# Swaps in a nanobody against NADH dehydrogenase subunit NDUFA5

The starting design is a 119-residue nanobody that finds no reliable resting place on its target, mammalian NADH dehydrogenase [ubiquinone] 1 alpha subcomplex subunit 5. Every structure and every effect of a swap described here is computed, not measured.

Target: MAGLLKKTTGLVGLAVCESPHKRLRILYTKILHVVQQMPKSAAYRKYTEQITNEKLSMVKVESDVKKLEDQLQGGQIEEVILQAENELSWQEK

Starting nanobody: QVKLQESGGGLVQPGGSLRLSCASSVPISSLALMGWYRQAPGKQRELVAGILIGGLIIYADSVKGRFTISRDDAKNTVFLQMNSLTTEDTAVYYCNALEDRGGRFVHYWGQGTQVTVSS

Predicted structure:
Amino acid sequence: MAGLLKKTTGLVGLAVCESPHKRLRILYTKILHVVQQMPKSAAYRKYTEQITNEKLSMVKVESDVKKLEDQLQGGQIEEVILQAENELSWQEK
Amino acid sequence: QVKLQESGGGLVQPGGSLRLSCASSVPISSLALMGWYRQAPGKQRELVAGILIGGLIIYADSVKGRFTISRDDAKNTVFLQMNSLTTEDTAVYYCNALEDRGGRFVHYWGQGTQVTVSS
Repeated sequence: MAGLLKKTTGLVGLAVCESPHKRLRILYTKILHVVQQMPKSAAYRKYTEQITNEKLSMVKVESDVKKLEDQLQGGQIEEVILQAENELSWQEK
Repeated sequence: QVKLQESGGGLVQPGGSLRLSCASSVPISSLALMGWYRQAPGKQRELVAGILIGGLIIYADSVKGRFTISRDDAKNTVFLQMNSLTTEDTAVYYCNALEDRGGRFVHYWGQGTQVTVSS
């Protein structure tokens, strides 16, 4: 991992993310684009849009990673990123 | 056909805790969304907490900080840990799941479990 800080998250197999705000903005934006192809009445679309818009708003406003982690309530920021990656991966099947 | 069975409801004093469980007849790792709703007498059913297949979680504002939703894929079970309960949390709590059947989402509901918070 040339050019990245070599700190552990303390979690098995979960590497530190150097640019978490940028990564999350990309992931949440992609998630929104995918669910917008679903019927507006679908519960999955409704809740996914609500959750994703709320979290994207936090990412845009809160510059401190530790405070962002507290607001997102998904664990370390790398765990939050994994959750978003898993959601997008499921959607793109 | 997805079958959902809630358990863990009961009578508890204000400030107490309860843990609700929702067992699924199918792997919960295949369900797009699982969540908890509640309905108090004379009120509409409202979302309490939900967890998406990828792990994204939502809470109603009234329960943030007090309730925690979680899942155990090995047990096909979703949990709702409810702490610091007040009389306003009294309701029938329903488990909900959303199944993706070839691009069509199908809703399933449990029968509900009563939570009563009173002195």

Residues are numbered sequentially along each chain, not by an antibody scheme. Each design makes one swap in the baseline, the best nanobody so far. CDR1, CDR2 and CDR3 are its binding loops.

## Design 1: G54F

Problem: Assume Gly54 in CDR2, which has no dependable contacts, becomes phenylalanine. Is binding predicted to drop?

Solution: Yes, it is predicted to drop. The pose remains uncertain, so contacts cannot explain why, though the loop may need glycine's small size or flexibility.

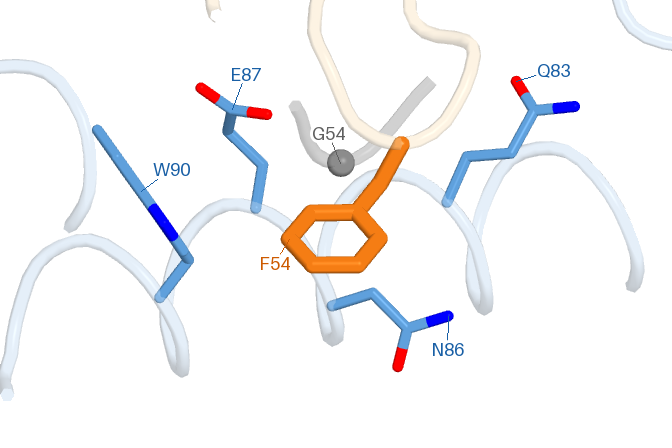
G54F near target residues Gln83, Asn86, Glu87 and Trp90, with the old side chain gray, the new one orange and the target's residues blue. Only one of the repeated predictions is pictured each time, with dashes for its possible hydrogen bonds; the description keeps to bonds found in a majority of the models.

## Design 2: I53V

Problem: Ile53 in CDR2 also has no established partner. Is it correct to say that valine, one carbon smaller, outperforms the baseline in predicted binding?

Solution: No, predicted performance is on par. The nanobody still has no settled position, and the baseline stands.

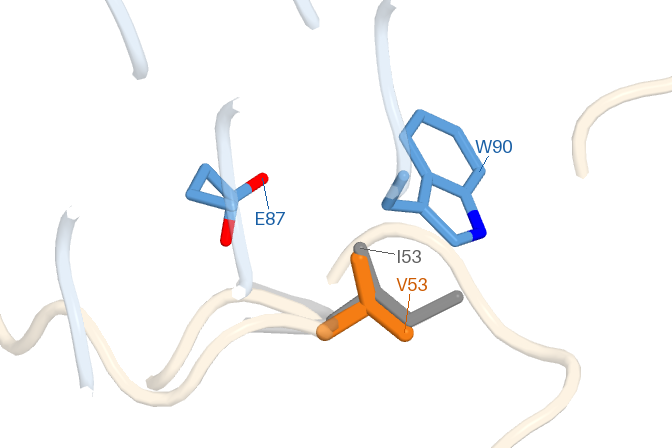
I53V near target residues Glu87 and Trp90.

## Design 3: L52F

Problem: Leu52 in CDR2, with no reliable contacts, becomes phenylalanine. Which bin does the prediction fall in: stronger binder, weaker binder or no change?

Solution: A weaker predicted binder. The ring may be too bulky, but no trustworthy pose emerges to show it.

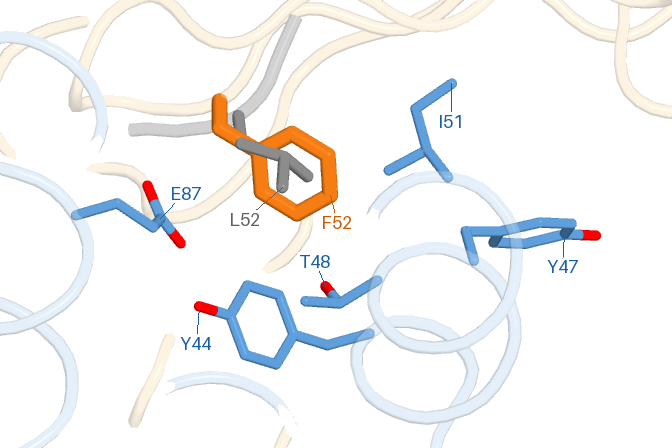
L52F with target residues Tyr44, Tyr47, Thr48, Ile51 and Glu87.

## Design 4: L98V

Problem: Leu98 in CDR3 has no defined contacts yet. Does valine improve predicted binding, or is it a liability?

Solution: It is a predicted liability. Valine offers less reach and less nonpolar surface, though with the placement unresolved, that explanation is a guess.

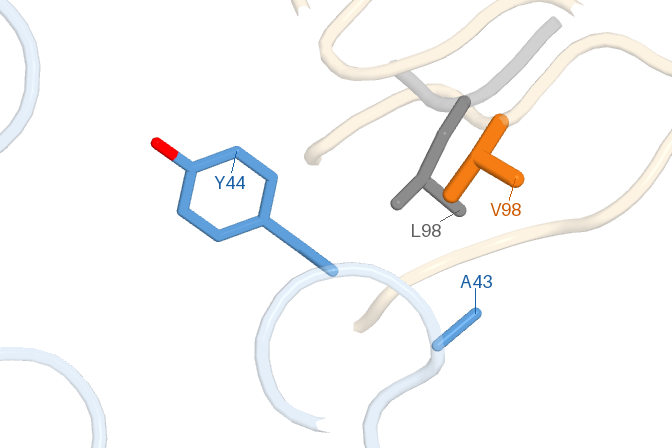
L98V near target residues Ala43 and Tyr44.

## Design 5: I53E

Problem: Ile53, still without a known partner, becomes negatively charged glutamate. Would one anticipate weaker predicted binding than the baseline's?

Solution: Yes, weaker binding is predicted. The pose stays uncertain; a charge may simply suit this spot less than a compact hydrocarbon does.

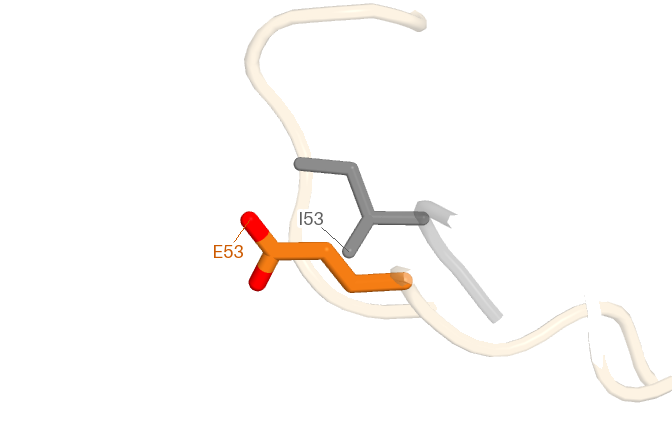
I53E, with the old binder laid onto the new pose and no target residue close enough to draw.

## Design 6: D100Y

Problem: Assume Asp100 in CDR3, which has no assignable contacts, becomes tyrosine. Is binding predicted to drop?

Solution: No, it is predicted to rise, and D100Y enters the baseline. The nanobody now takes a credible pose, with Tyr100 against the target's Trp90. An aromatic ring probably offers tryptophan a broad packing surface that a short, charged aspartate cannot.

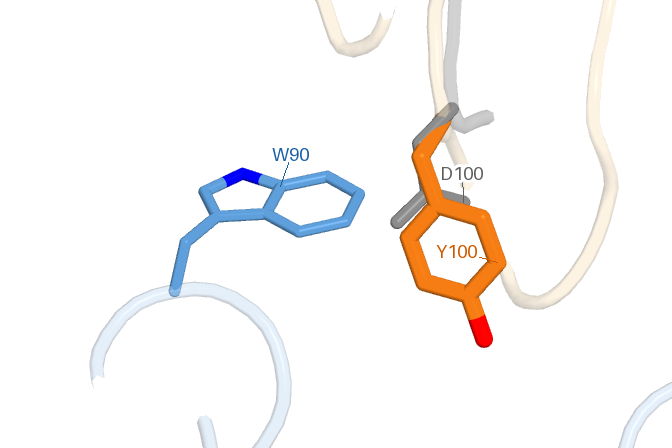
D100Y beside target residue Trp90.

## Design 7: G55N

Problem: Gly55 in CDR2 just grazes the target's Gln83 and Glu87. Is it fair to say that asparagine here is predicted to outperform the baseline?

Solution: No, it underperforms in the prediction, and the pose becomes unreliable again. The loop may pass too close to the target for a side chain, or need a bend that glycine makes easily.

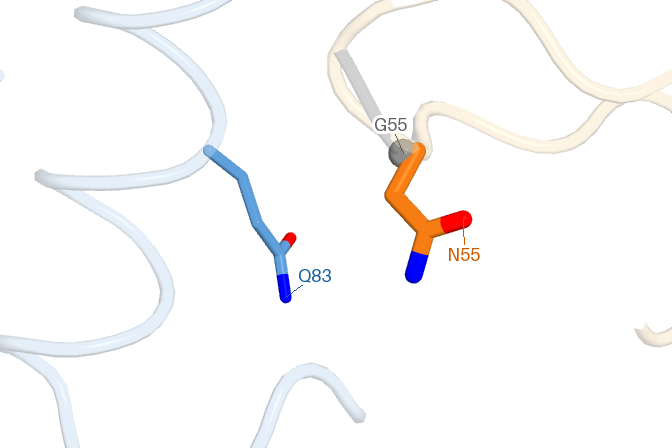
G55N near target residue Gln83.

## Design 8: L56Q

Problem: Leu56 in CDR2 rests on the target's Ile51 and Lys55. Sort the swap to polar glutamine: stronger predicted binder, weaker, or no change?

Solution: Essentially no predicted change, so the baseline stays. Gln56 keeps the target's Ile51 but lets go of Lys55, and the pose shifts. The nanobody's Ile53 gains the target's Tyr44 and Glu87, and its Gly54 backbone hydrogen-bonds to the target's Gln83. Meanwhile its Leu33 leaves the target's Tyr47, and its Leu52 leaves Thr48 and Glu87. Gains and losses appear to cancel.

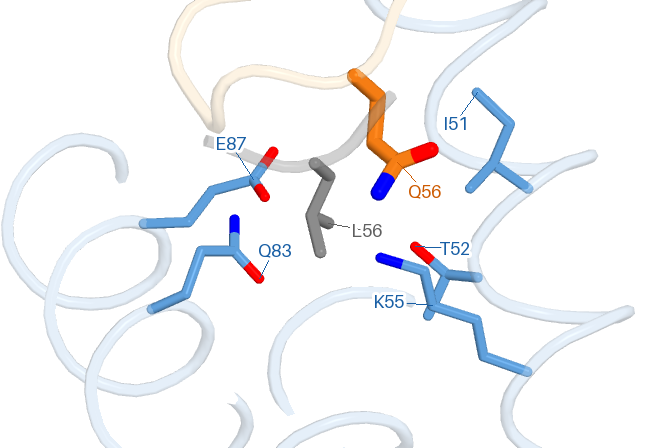
L56Q among target residues Ile51, Thr52, Lys55, Gln83 and Glu87.

## Design 9: L56I

Problem: The same Leu56, lying against the target's Ile51 and Lys55, becomes its isomer isoleucine. Is that a predicted improvement or a liability?

Solution: It greatly improves predicted binding, and L56I joins D100Y in the baseline. Ile56 keeps both partners and also reaches the target's Gln83 and Glu87. Branching nearer the backbone seems to let it fit between two helical stretches of the target. That apparently outweighs the contacts lost between the nanobody's Leu33 and Ile58 and the target's Tyr47 and Gln50, respectively.

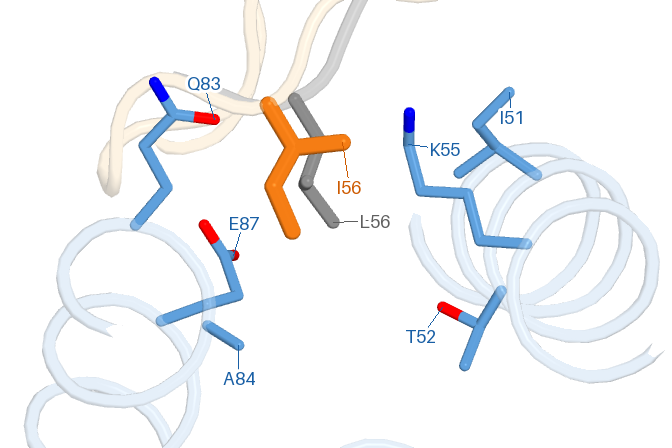
L56I among target residues Ile51, Thr52, Lys55, Gln83, Ala84 and Glu87.

## Design 10: I53F

Problem: Ile53 now leans on the target's Trp90. Would phenylalanine in its place be expected to bind less well?

Solution: Yes, far weaker binding is predicted, and the nanobody loses its defined pose. A nearby tryptophan does not guarantee room for another ring, and this space is probably too tight.

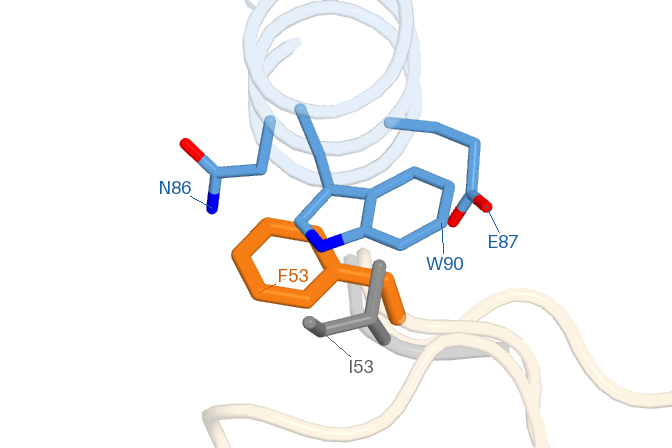
I53F with target residues Asn86, Glu87 and Trp90.

## Design 11: A32Y

Problem: Ala32 in CDR1 nestles against the target's Tyr44 and Trp90. If it becomes tyrosine, is binding predicted to drop?

Solution: Yes, it is predicted to drop sharply, and no convincing pose remains. Alanine's methyl group likely fills what space the target's rings leave, so tyrosine would force the surfaces apart.

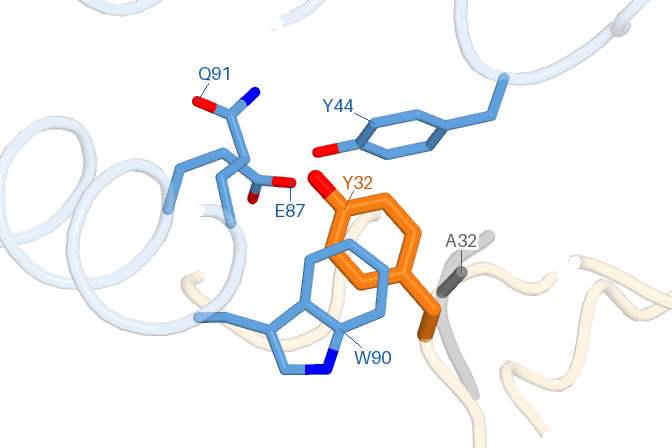
A32Y laid onto the earlier design's pose, with target residues Tyr44, Glu87, Trp90 and Gln91.

## Design 12: I53V

Problem: The swap from design 2 returns, now that Ile53 touches the target's Trp90. Is it correct to say that valine is predicted to outperform this baseline?

Solution: Correct, it is predicted to bind better, and I53V is carried forward. Val53 still meets the target's Trp90, so the contacts alone do not explain the gain. Trimming a carbon may relieve crowding that matters only once the nanobody is seated, which would fit the earlier neutral result.

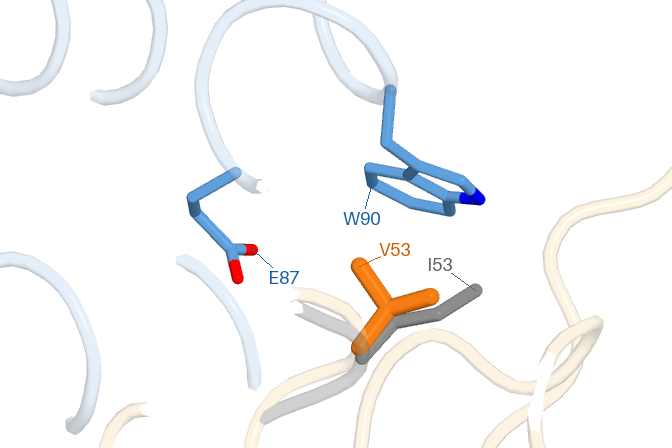
I53V beside target residues Glu87 and Trp90.

## Design 13: G54L

Problem: The backbone of Gly54 hydrogen-bonds to the target's Glu87. Where does leucine fall in the prediction: stronger binder, weaker binder or no change?

Solution: A much weaker predicted binder. Leu54 presses on the target's Asn86 and Glu87, but the hydrogen bond is gone. The nanobody's Val53, Tyr100 and Phe105 pick up the target's Tyr44, Met38 and Pro39, respectively. However, its Leu52 loses the target's Thr48 and Glu87, and its Ile56 loses Ile51. A bulky side chain here seems to lever CDR2 out of place, consistent with G54F.

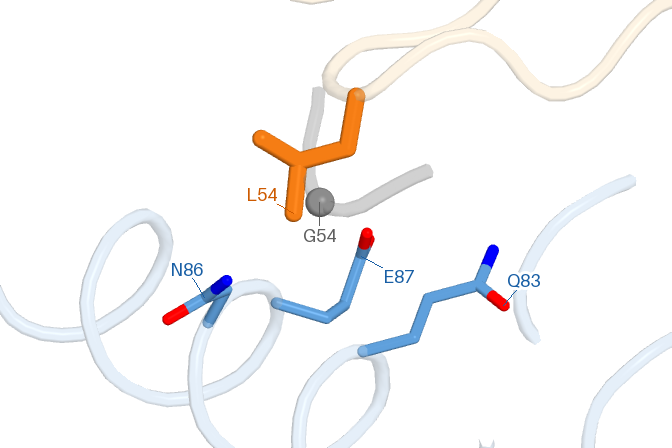
G54L with target residues Gln83, Asn86 and Glu87.

## Design 14: V53L

Problem: Val53 sits against the target's Trp90. Does leucine improve predicted binding, or is it a liability?

Solution: It is a severe predicted liability, leaving the pose undetermined. Leucine weighs the same as the original isoleucine but branches farther out. Together with the phenylalanine and valine results, this suggests a shallow space suited to a short side chain branched near the backbone.

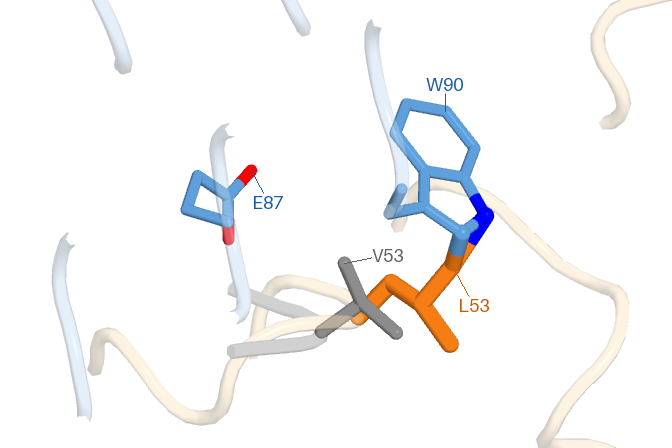
V53L beside target residues Glu87 and Trp90.

## Design 15: R101L

Problem: Arg101 in CDR3 makes no lasting contact with the target. Would one anticipate weaker predicted binding with leucine?

Solution: No, comparable binding is predicted, and the baseline keeps arginine. Leu101 does not engage the target steadily either, which is probably why losing the charge matters so little.

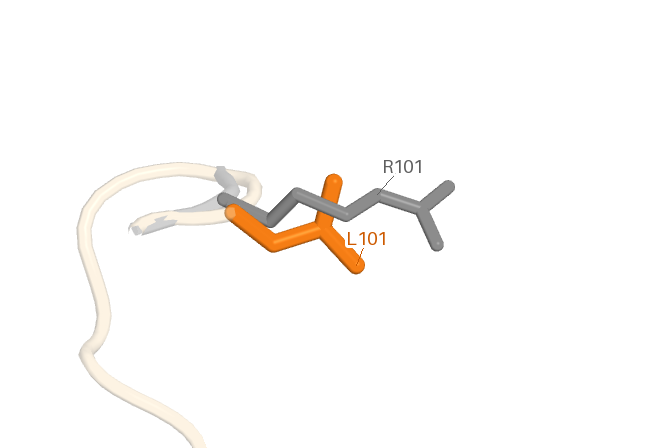
R101L, with no target residue close enough to draw.

## Design 16: L52Y

Problem: Leu52 lies against the target's Tyr44, Thr48 and Glu87. Assume it becomes tyrosine. Is binding predicted to drop?

Solution: Yes, it is predicted to drop steeply. Tyr52 keeps those partners and adds hydrogen bonds to the target's Thr48, including its backbone. The nanobody's Tyr37 also hydrogen-bonds to the target's Tyr47. Yet its Ile56 trades the target's Ile51 for Glu87, and its Phe105 trades Ala42 for Trp90. Since phenylalanine also fared worse here, a ring probably disturbs the surrounding fit more than hydrogen bonds can repay.

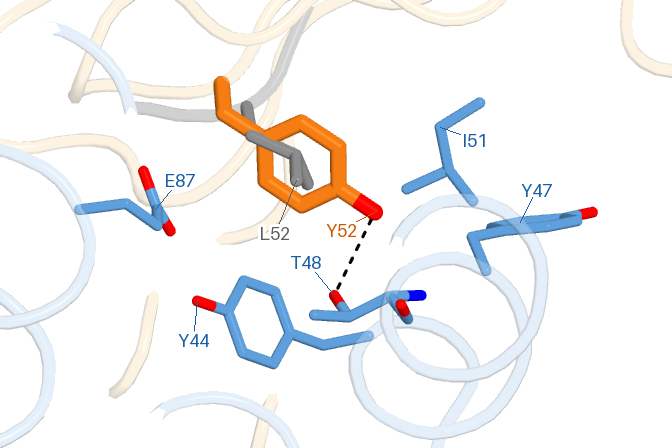
L52Y among target residues Tyr44, Tyr47, Thr48, Ile51 and Glu87.

## The resulting nanobody

The best is design 12, carrying D100Y, L56I and I53V. It is predicted to bind far better than the start, with a well-defined modelled interface.

Final sequence: QVKLQESGGGLVQPGGSLRLSCASSVPISSLALMGWYRQAPGKQRELVAGILVGGIIIYADSVKGRFTISRDDAKNTVFLQMNSLTTEDTAVYYCNALEYRGGRFVHYWGQGTQVTVSS

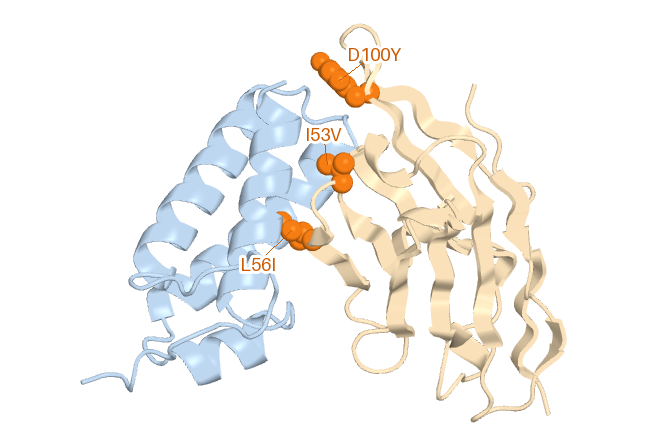
The whole final complex, with the target pale blue, the binder pale orange and the side chains that differ from the start as orange spheres.

## What this target wants

The predictions favor snug, largely nonpolar packing on two helical stretches of the target, one running from Tyr44 to Lys55 and the other from Gln83 to Trp90. The target's Trp90 takes an aromatic partner at nanobody position 100 and small ones at Ala32 and Val53. The target's Tyr44 is covered by the nanobody's Ala32, Leu52, Leu98 and Phe105, the last also reaching the target's Met38 and Ala42. Isoleucine at nanobody position 56 bridges the target's Ile51 and Gln83, while the Gly54 backbone hydrogen-bonds to the target's Glu87.

The nanobody's Leu47 and Ile58 meet the target's Tyr47, and its Lys64 forms a salt bridge with the target's Glu54, though no swap tests these positions. Nanobody position 101 accepts either arginine or leucine.

Within the nanobody, the predictions favor keeping glycine at 54 and 55 and leucine at 52 and 98. They argue against rings at 32, 52 and 53, against leucine or glutamate at 53, and against hydrogen bonds gained at the expense of a close fit.